Mutations in an antibody Fv modelled against arsenate reductase

The target is arsenate reductase from a Gammaproteobacteria bacterium: MKEIIIYHNPRCSKSRQTLELLTKKGYSPKIINYLDSVLSYRDIENLIIILKIKPRELLRKSELEYKENNLDNNKLTDKEIINYMVKIPKLIERPIVVYGDKAIIGRPPENIYKLL

The starting Fv, numbered sequentially along each chain, is: VH: QVQLVQSGAEVKKPGASVKVSCKASGYTFTTKYIHWVRQAPGQGLEWMGWILPRYDTTNYAQKFQGRVTMTRDTSISTAYMELSRLRSDDTAVYYCARSELWFRFLGTSNFKYWGQGTLVTVSS VL: DIQMTQSPSSLSASVGDRVTITCRASQSIYNALNWYQQKPGKAPKLLIYAASSLQSGVPSRFSGSGSGTDFTLTISSLQPEDFATYYCQQDFGEALTFGQGTKVEIK

The two are predicted to dock like this:
């Protein structure tokens, strides 16, 4: 069985629910607390690629840091947006579940069934 | 068996362009990065950029932005690196190398497979 | 870009010696560091990834350690086939960068 990674925030209900569903289905995902573990530019870029989204779509617009850094500015490049997420991990939408070359955002948590 | 086979050595004059090919076999070409790395004589390794063939997505090192173009032809599983406005200090062996869409926390390795290298000599 | 500085630039050692090579990053790269061996006329060969993980098929006399900015490659008992140049390389940043290399010569 291929290893599953969850990019997890234990203080986030959707992240906890997603992990619970994976566990109930018999998976033992590798848990990355991305707020404590520093994600590299490469890590974030790979996630965006396999999620098949634009970098901006991974940003959490509700965070104070989103407003403070004026991230709604449409002149920011994809590279600049990724660099903001490297510097400020709170900006990264969660949870992200990776299985092989596929990934989903667990919003809603039941999106994990698209991987399985 | 995974192989990356590059085109042969080239001699160019300053101001010209060179296009080096990298033919992949033994894996699904579109799903892995191809990086280009060069090595000037007696010098270290220098990363130039990558292409992800499925999406024709590229990322170039800042030093080469504006002079390098990375392309691919998925029908023949071949990546290309073109360097324009050549100078004598572009003389180097040019390598292609495959990398995974890797996640460093899984313990997967990267850059296991390299092409044999292509010597490009730029002389007047 | 993140600069990688290797030390020493070259060294000579006898078969059986313990050899260490160091690599310093200009900023923290956490564990995002690889080590390569390159012999003349050949492409680089991956030895260590993620700072300390041994690539399959690489002899156990090779090991890597460190995190943050300071990293070490160790060859516990040097063998004649270990004559080569060694490179560190970071894959944390947008650009991948290599150290300048360390040439290891067998006495």
């Amino acid at each position: 069985m291929k290893e599953i990674i969850i990019y997890h925030n234990p203080r986030c209900s959707k992240s906890r629910q997603t992990l619970e569903l994976l566990t109930k289905k018999g998976y033992s995902p590798k848990i990355i607390n991305y707020l404590d573990s520093v994600l590299s530019y490469r890590d974030i870029e790979n996630l965006i690629i396999i999620l098949k989204i634009k970098p901006r779509e991974l940003l959490r617009k509700s965070e104070l840091e989103y407003k403070e850094n004026n991230l709604d500015n449409n002149k920011l490049t994809d590279k600049e947006i990724i660099n903001y997420m490297v510097k400020i991990p709170k900006l990264i939408e969660r949870p992200i579940v990776v299985y092989g070359d596929k990934a989903i955002i667990g919003r809603p948590p039941e999106n994990i069934y698209k991987l399985l | 068996q995974v192989q990356l086979v590059q085109s042969g050595a080239e001699v160019k004059k300053p101001g010209a362009s060179v296009k080096v090919s990298c033919k992949a076999s033994g894996y699904t070409f579109t799903t892995k990065y191809i990086h280009w790395v060069r090595q000037a004589p007696g010098q270290g390794l220098e990363w130039m950029g990558w292409i992800l063939p499925r999406y024709d997505t590229t990322n170039y090192a800042q030093k080469f932005q504006g002079r390098v173009t990375m392309t691919r032809d998925t029908s023949i599983s071949t990546a290309y690196m073109e360097l324009s406005r050549l100078r004598s200090d572009d003389t180097a062996v040019y390598y292609c190398a495959r990398s995974e869409l890797w996640f460093r926390f899984l313990g997967t390795s990267n850059f296991k497979y390299w092409g044999q290298g292509t010597l490009v000599t730029v002389s007047s | 870009d993140i600069q990688m500085t290797q030390s020493p630039s070259s060294l000579s050692a006898s078969v059986g010696d313990r050899v260490t090579i160091t690599c310093r990053a200009s900023q923290s790269i956490y564990n995002a560091l690889n080590w390569y061996q390159q012999k003349p006329g050949k492409a680089p060969k991956l030895l260590i990834y993620a700072a300390s993980s041994l690539q399959s098929g690489v002899p156990s006399r090779f090991s890597g350690s460190g995190s943050g900015t300071d990293f070490t490659l160790t060859i516990s008992s040097l063998q004649p086939e270990d004559f080569a140049t060694y490179y560190c390389q970071q894959d944390f940043g947008e650009a991948l960068t290599f150290g300048q290399g360390t040439k290891v010569e067998i006495k």

All structures and binding effects are estimates from structure prediction, not measurements.

The first variant combines heavy-chain L to R at position 101 with light-chain G to E at position 93, a probable large impairment of binding. L101, in CDR-H3, rests against target N46 and I50, while G93 grazes target Y41 and R42. The variant cannot be placed reliably. Burying a charge beside I50 may be costly, although either mutation could be responsible.

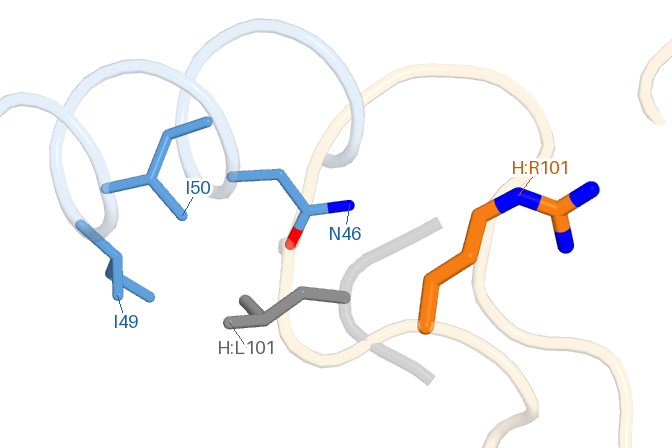
Heavy-chain L to R at position 101, overlaid on the baseline pose near target N46, I49 and I50, with the old side chain gray, the new one orange and target residues blue. Dashes in these pictures mark polar contacts in a single prediction; a bond that most other predictions lack is treated as absent in the text.

With heavy-chain Y to T at position 33 and L to V at position 52, the Fv is predicted to bind far less readily. Y33 hydrogen-bonds to target N46, and both original residues lie against target I49. No dependable pose emerges, perhaps because the shorter side chains cannot reach this helix.

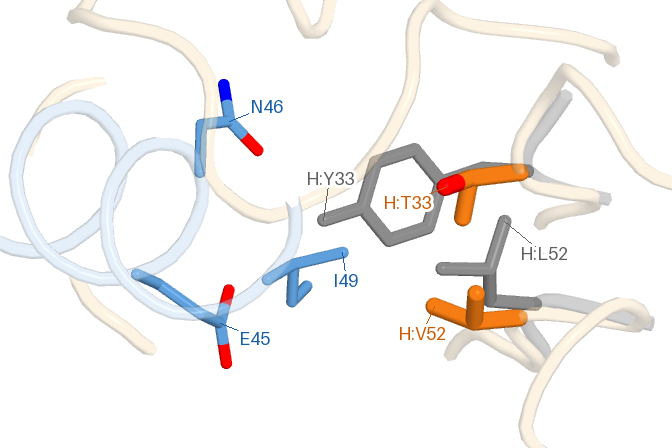
Heavy-chain Y to T at position 33 and L to V at position 52, overlaid on the baseline pose near target E45, N46 and I49.

Heavy-chain F to Y at position 105 with light-chain L to P at position 96 is predicted to enhance affinity over the baseline. F105 contacts target K30, I32, S37 and L39, whereas Y105 retains only K30. P96 loses the faint contact of L96 with target R42. The pose shifts, however: heavy-chain T31 meets target I49, and Y33 leaves I49 to pack against and hydrogen-bond with R42. Heavy-chain W50 and N59 release target E45 and K79, respectively. The repositioning may explain the gain. Both mutations enter the baseline.

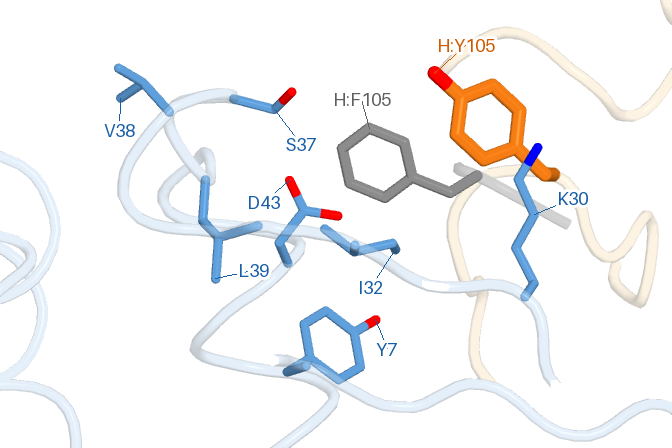
Heavy-chain F to Y at position 105, with target K30, I32, S37 and L39.

Due to heavy-chain L to I at position 101 and F to Y at position 103, the modelled interaction is severely undermined. L101 covers target N46, I49 and I50, and F103 sits against N46, L47, I50 and V98. The variant finds no reliable placement. This largely nonpolar patch may tolerate neither altered branching nor an added hydroxyl, though the two are not separated.

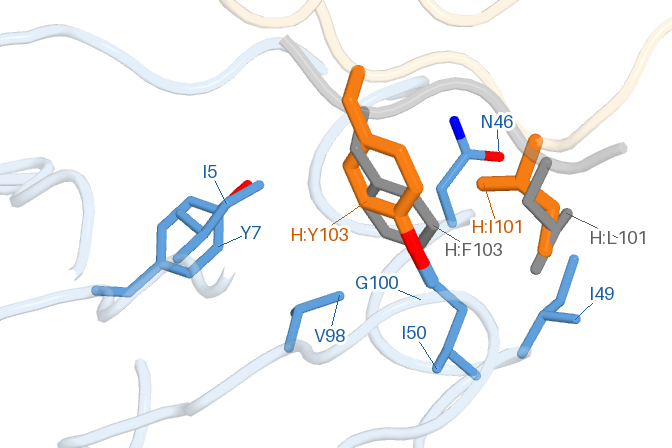
Heavy-chain L to I at position 101 and F to Y at position 103, with target N46, I49, I50 and V98.

Heavy-chain Y to F at position 55, with light-chain G to S at position 93 and E to D at position 94, gives a probable improvement in binding. Y55, in CDR-H2, contacts target E45, P55 and D78 and makes a backbone hydrogen bond to K79. F55 exchanges D78 and K79 for I48, I49 and I82, a hydrophobic surface suited to a ring without a hydroxyl. D94 adds a salt bridge to the existing packing on target R42, which S93, like the glycine, only brushes. Heavy-chain R54 and R104 gain hydrogen bonds to the backbone of target I53 and V38, respectively. The credit cannot be divided, and all three mutations are carried forward.

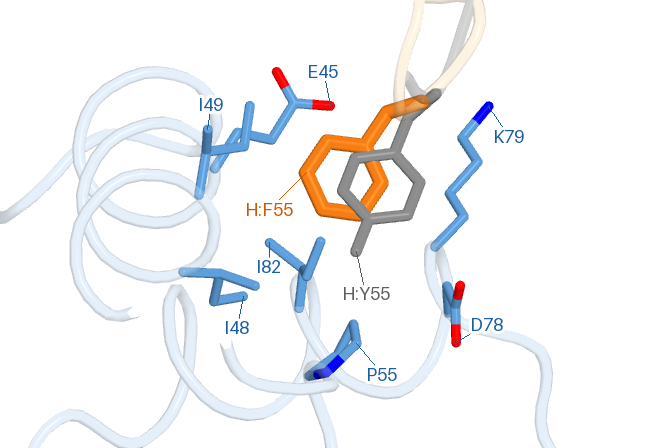
Heavy-chain Y to F at position 55, with target I48, I49, P55 and I82.

Carrying heavy-chain Y to Q at position 33 and R to N at position 104, the Fv is expected to bind much less readily. Y33 packs and hydrogen-bonds with target R42 and N46, while R104 bonds to the V38 backbone and pairs with D43. The new pose is uncertain, but glutamine lacks the ring and neutral asparagine cannot form a salt bridge.

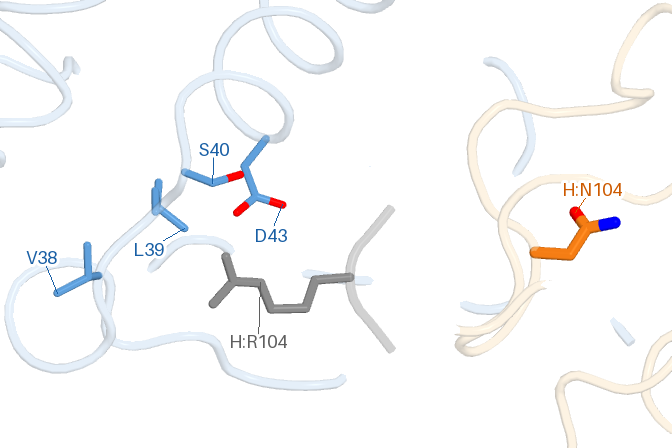
Heavy-chain R to N at position 104, overlaid on the baseline pose near target V38, S40 and D43.

Heavy-chain T to S at position 30, R to K at position 54 and L to Y at position 106 are together predicted to reduce affinity. S30 loses a marginal contact with target I49. K54 still touches I49 but lacks the arginine's hydrogen bond to the I53 backbone. Y106 keeps the packing on target E3 and I5 and adds a hydrogen bond to E3, which apparently does not compensate. The baseline stands.

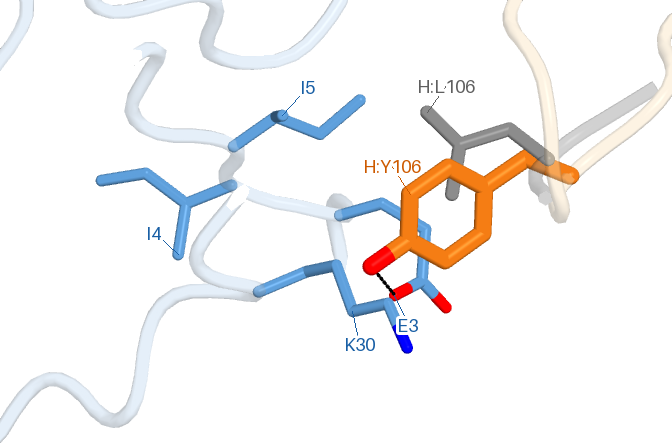
Heavy-chain L to Y at position 106, with target E3 and I5.

Through heavy-chain T to S at position 57 and light-chain P to L at position 96, the computed interaction is reinforced. S57 keeps the hydrogen bond to target E45 without the threonine's packing. Neither P96 nor the restored leucine steadily touches the target, and heavy-chain R104 loses its bond to V38. These contacts do not explain the gain. This variant becomes the baseline.

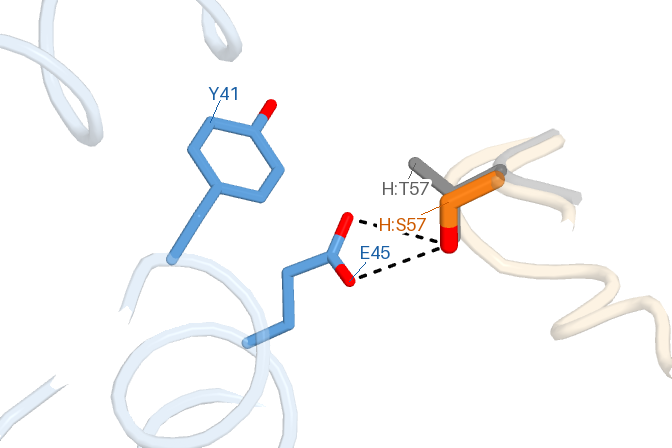
Heavy-chain T to S at position 57, with target Y41 and E45.

Heavy-chain S to T at position 57 with light-chain D to E at position 94 amounts to a probable impairment of binding. T57 regains packing on target E45 and keeps the hydrogen bond. E94 touches target R42 without the aspartate's salt bridge, suggesting that the shorter acid is better placed, although threonine may also contribute.

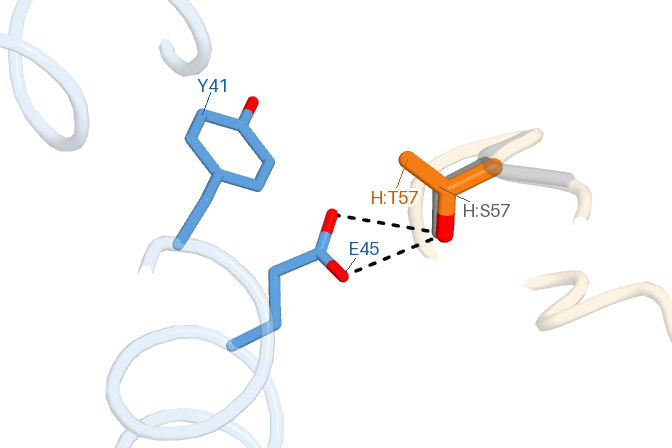
Heavy-chain S to T at position 57, with target Y41 and E45.

With heavy-chain T to E at position 31, S to T at position 57 and F to P at position 103, the Fv is predicted to bind far less readily. E31 stays on target I49 and adds a salt bridge to K52, and T57 again packs on E45. P103 keeps I50 but loses N46 and V98. Its neighbours R104, Y105 and L106 lose their links to target D43, K30 and E3, respectively, so proline may distort CDR-H3.

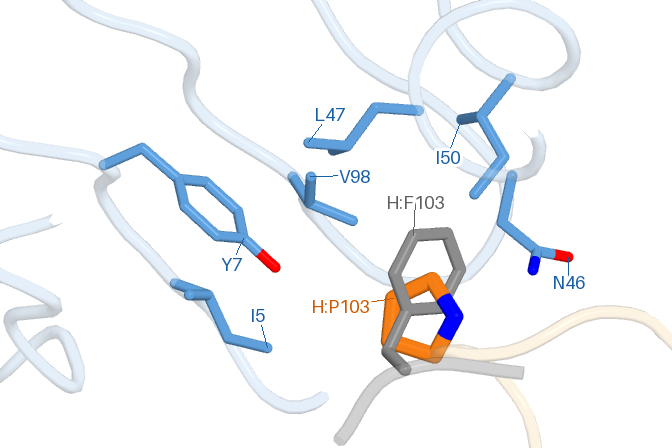
Heavy-chain F to P at position 103, with target N46, I50 and V98.

Heavy-chain Y to W at position 33 with R to Y at position 54 is predicted to reduce affinity sharply relative to the baseline. W33 spreads across target R42, E45, N46 and I49 but forfeits the hydrogen bonds to R42 and N46. Y54 holds neither I49 nor the I53 backbone. Heavy-chain F55 and L101 also leave I49, and L101 leaves N46. New contacts, including a salt bridge from light-chain D91 to R42, seem insufficient to offset this.

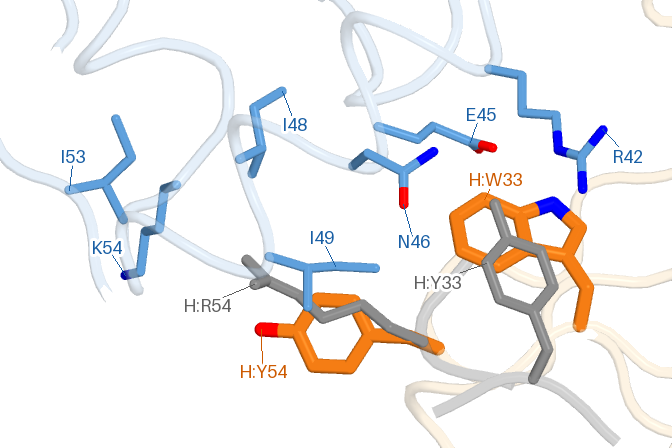
Heavy-chain Y to W at position 33 and R to Y at position 54, with target R42, N46, I49 and I53.

Owing to heavy-chain F to I at position 55, F to L at position 103 and light-chain D to E at position 94, the predicted interaction is greatly weakened. I55 loses steady contact with the target, L103 only skims the patch around I50 and V98, and heavy-chain Y33 loses target R42. E94 does form a salt bridge to R42 here, so removal of the rings is the likelier cause.

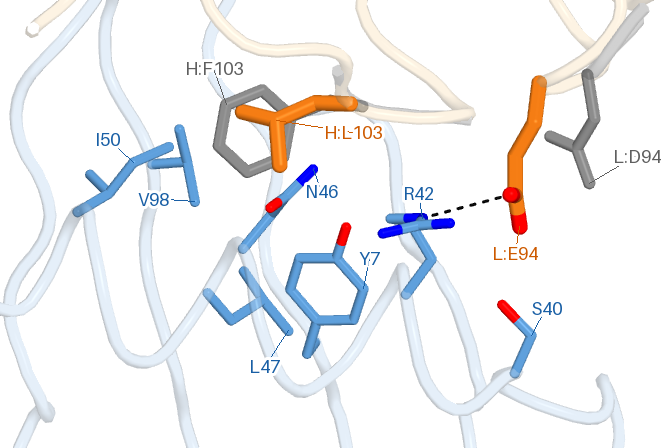
Heavy-chain F to L at position 103 and light-chain D to E at position 94, with target R42, N46, I50 and V98.

For heavy-chain R to F at position 54 and F to I at position 103, the probable result is impaired binding. F54 retains target I49, but its ring cannot hydrogen-bond to I53. I103 touches I50 and no longer N46 or V98, suggesting again that hydrophobicity without the phenyl ring's reach is insufficient.

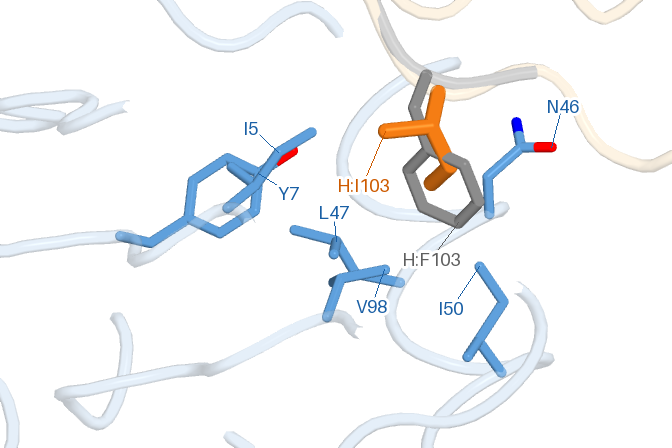
Heavy-chain F to I at position 103, with target N46, I50 and V98.

Given heavy-chain S to K at position 57, F to K at position 103 and R to H at position 104, the Fv is expected to bind much less readily. In the baseline, S57 hydrogen-bonds to target E45, F103 covers N46, I50 and V98, and R104 engages S40 and D43. The variant has no trustworthy pose. Lysine plausibly mismatches the nonpolar patch at 103, and the shorter, mostly neutral histidine is a poor partner for D43.

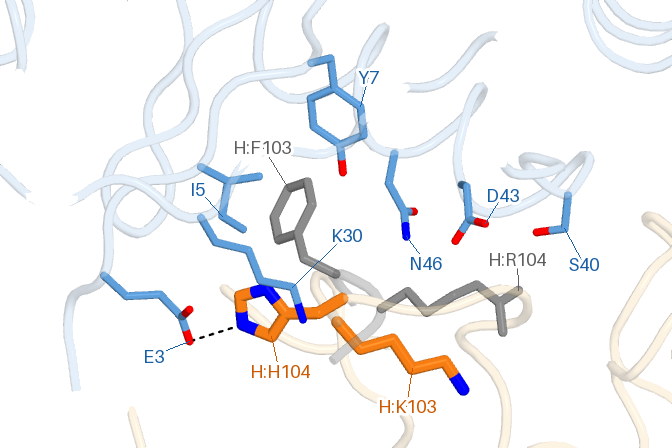
Heavy-chain F to K at position 103 and R to H at position 104, with target Y7, S40, D43 and N46.

The best design overall has heavy-chain F55, S57 and Y105 and light-chain S93 and D94, with light-chain L96 restored. Its interface is modelled confidently, and it is predicted to bind far better than the starting Fv: VH: QVQLVQSGAEVKKPGASVKVSCKASGYTFTTKYIHWVRQAPGQGLEWMGWILPRFDSTNYAQKFQGRVTMTRDTSISTAYMELSRLRSDDTAVYYCARSELWFRYLGTSNFKYWGQGTLVTVSS VL: DIQMTQSPSSLSASVGDRVTITCRASQSIYNALNWYQQKPGKAPKLLIYAASSLQSGVPSRFSGSGSGTDFTLTISSLQPEDFATYYCQQDFSDALTFGQGTKVEIK

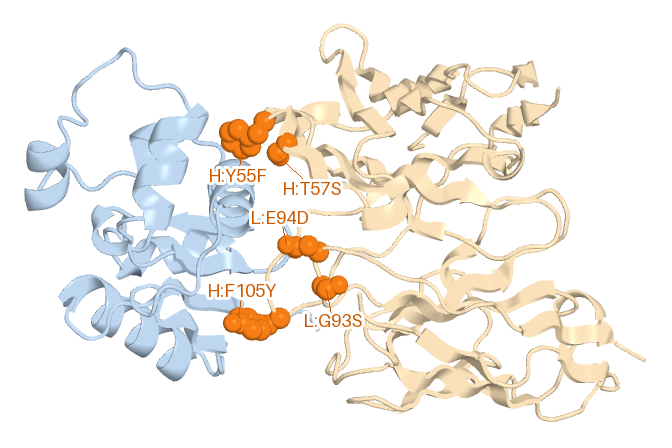
The final complex, with the target pale blue, the Fv pale orange and side chains that differ from the start as orange spheres.

The predictions favor a binder that covers the hydrophobic surface around target I49 and I50 and satisfies the polar groups beside it, although no mutation is tested alone. On the heavy chain, this means phenylalanine at 55 against target I48, I49, P55 and I82, phenylalanine at 103 against I50 and V98, and leucines at 52 and 101 against I49. Heavy-chain Y33 supplies a ring and hydrogen bonds to target R42 and N46, assisted by the W102 backbone at N46. The favored polar partners are heavy-chain arginines at 54 for the I53 backbone and at 104 for D43, a small hydroxyl at heavy-chain 57 for E45, and aspartate at light-chain 94 for R42. Heavy-chain Y105 and L106 cover the target around K30 and I5. The predictions disfavor charges at heavy-chain 101 or 103, replacement of Y33, F103 or either arginine, and accepting new peripheral bonds at the expense of these central contacts.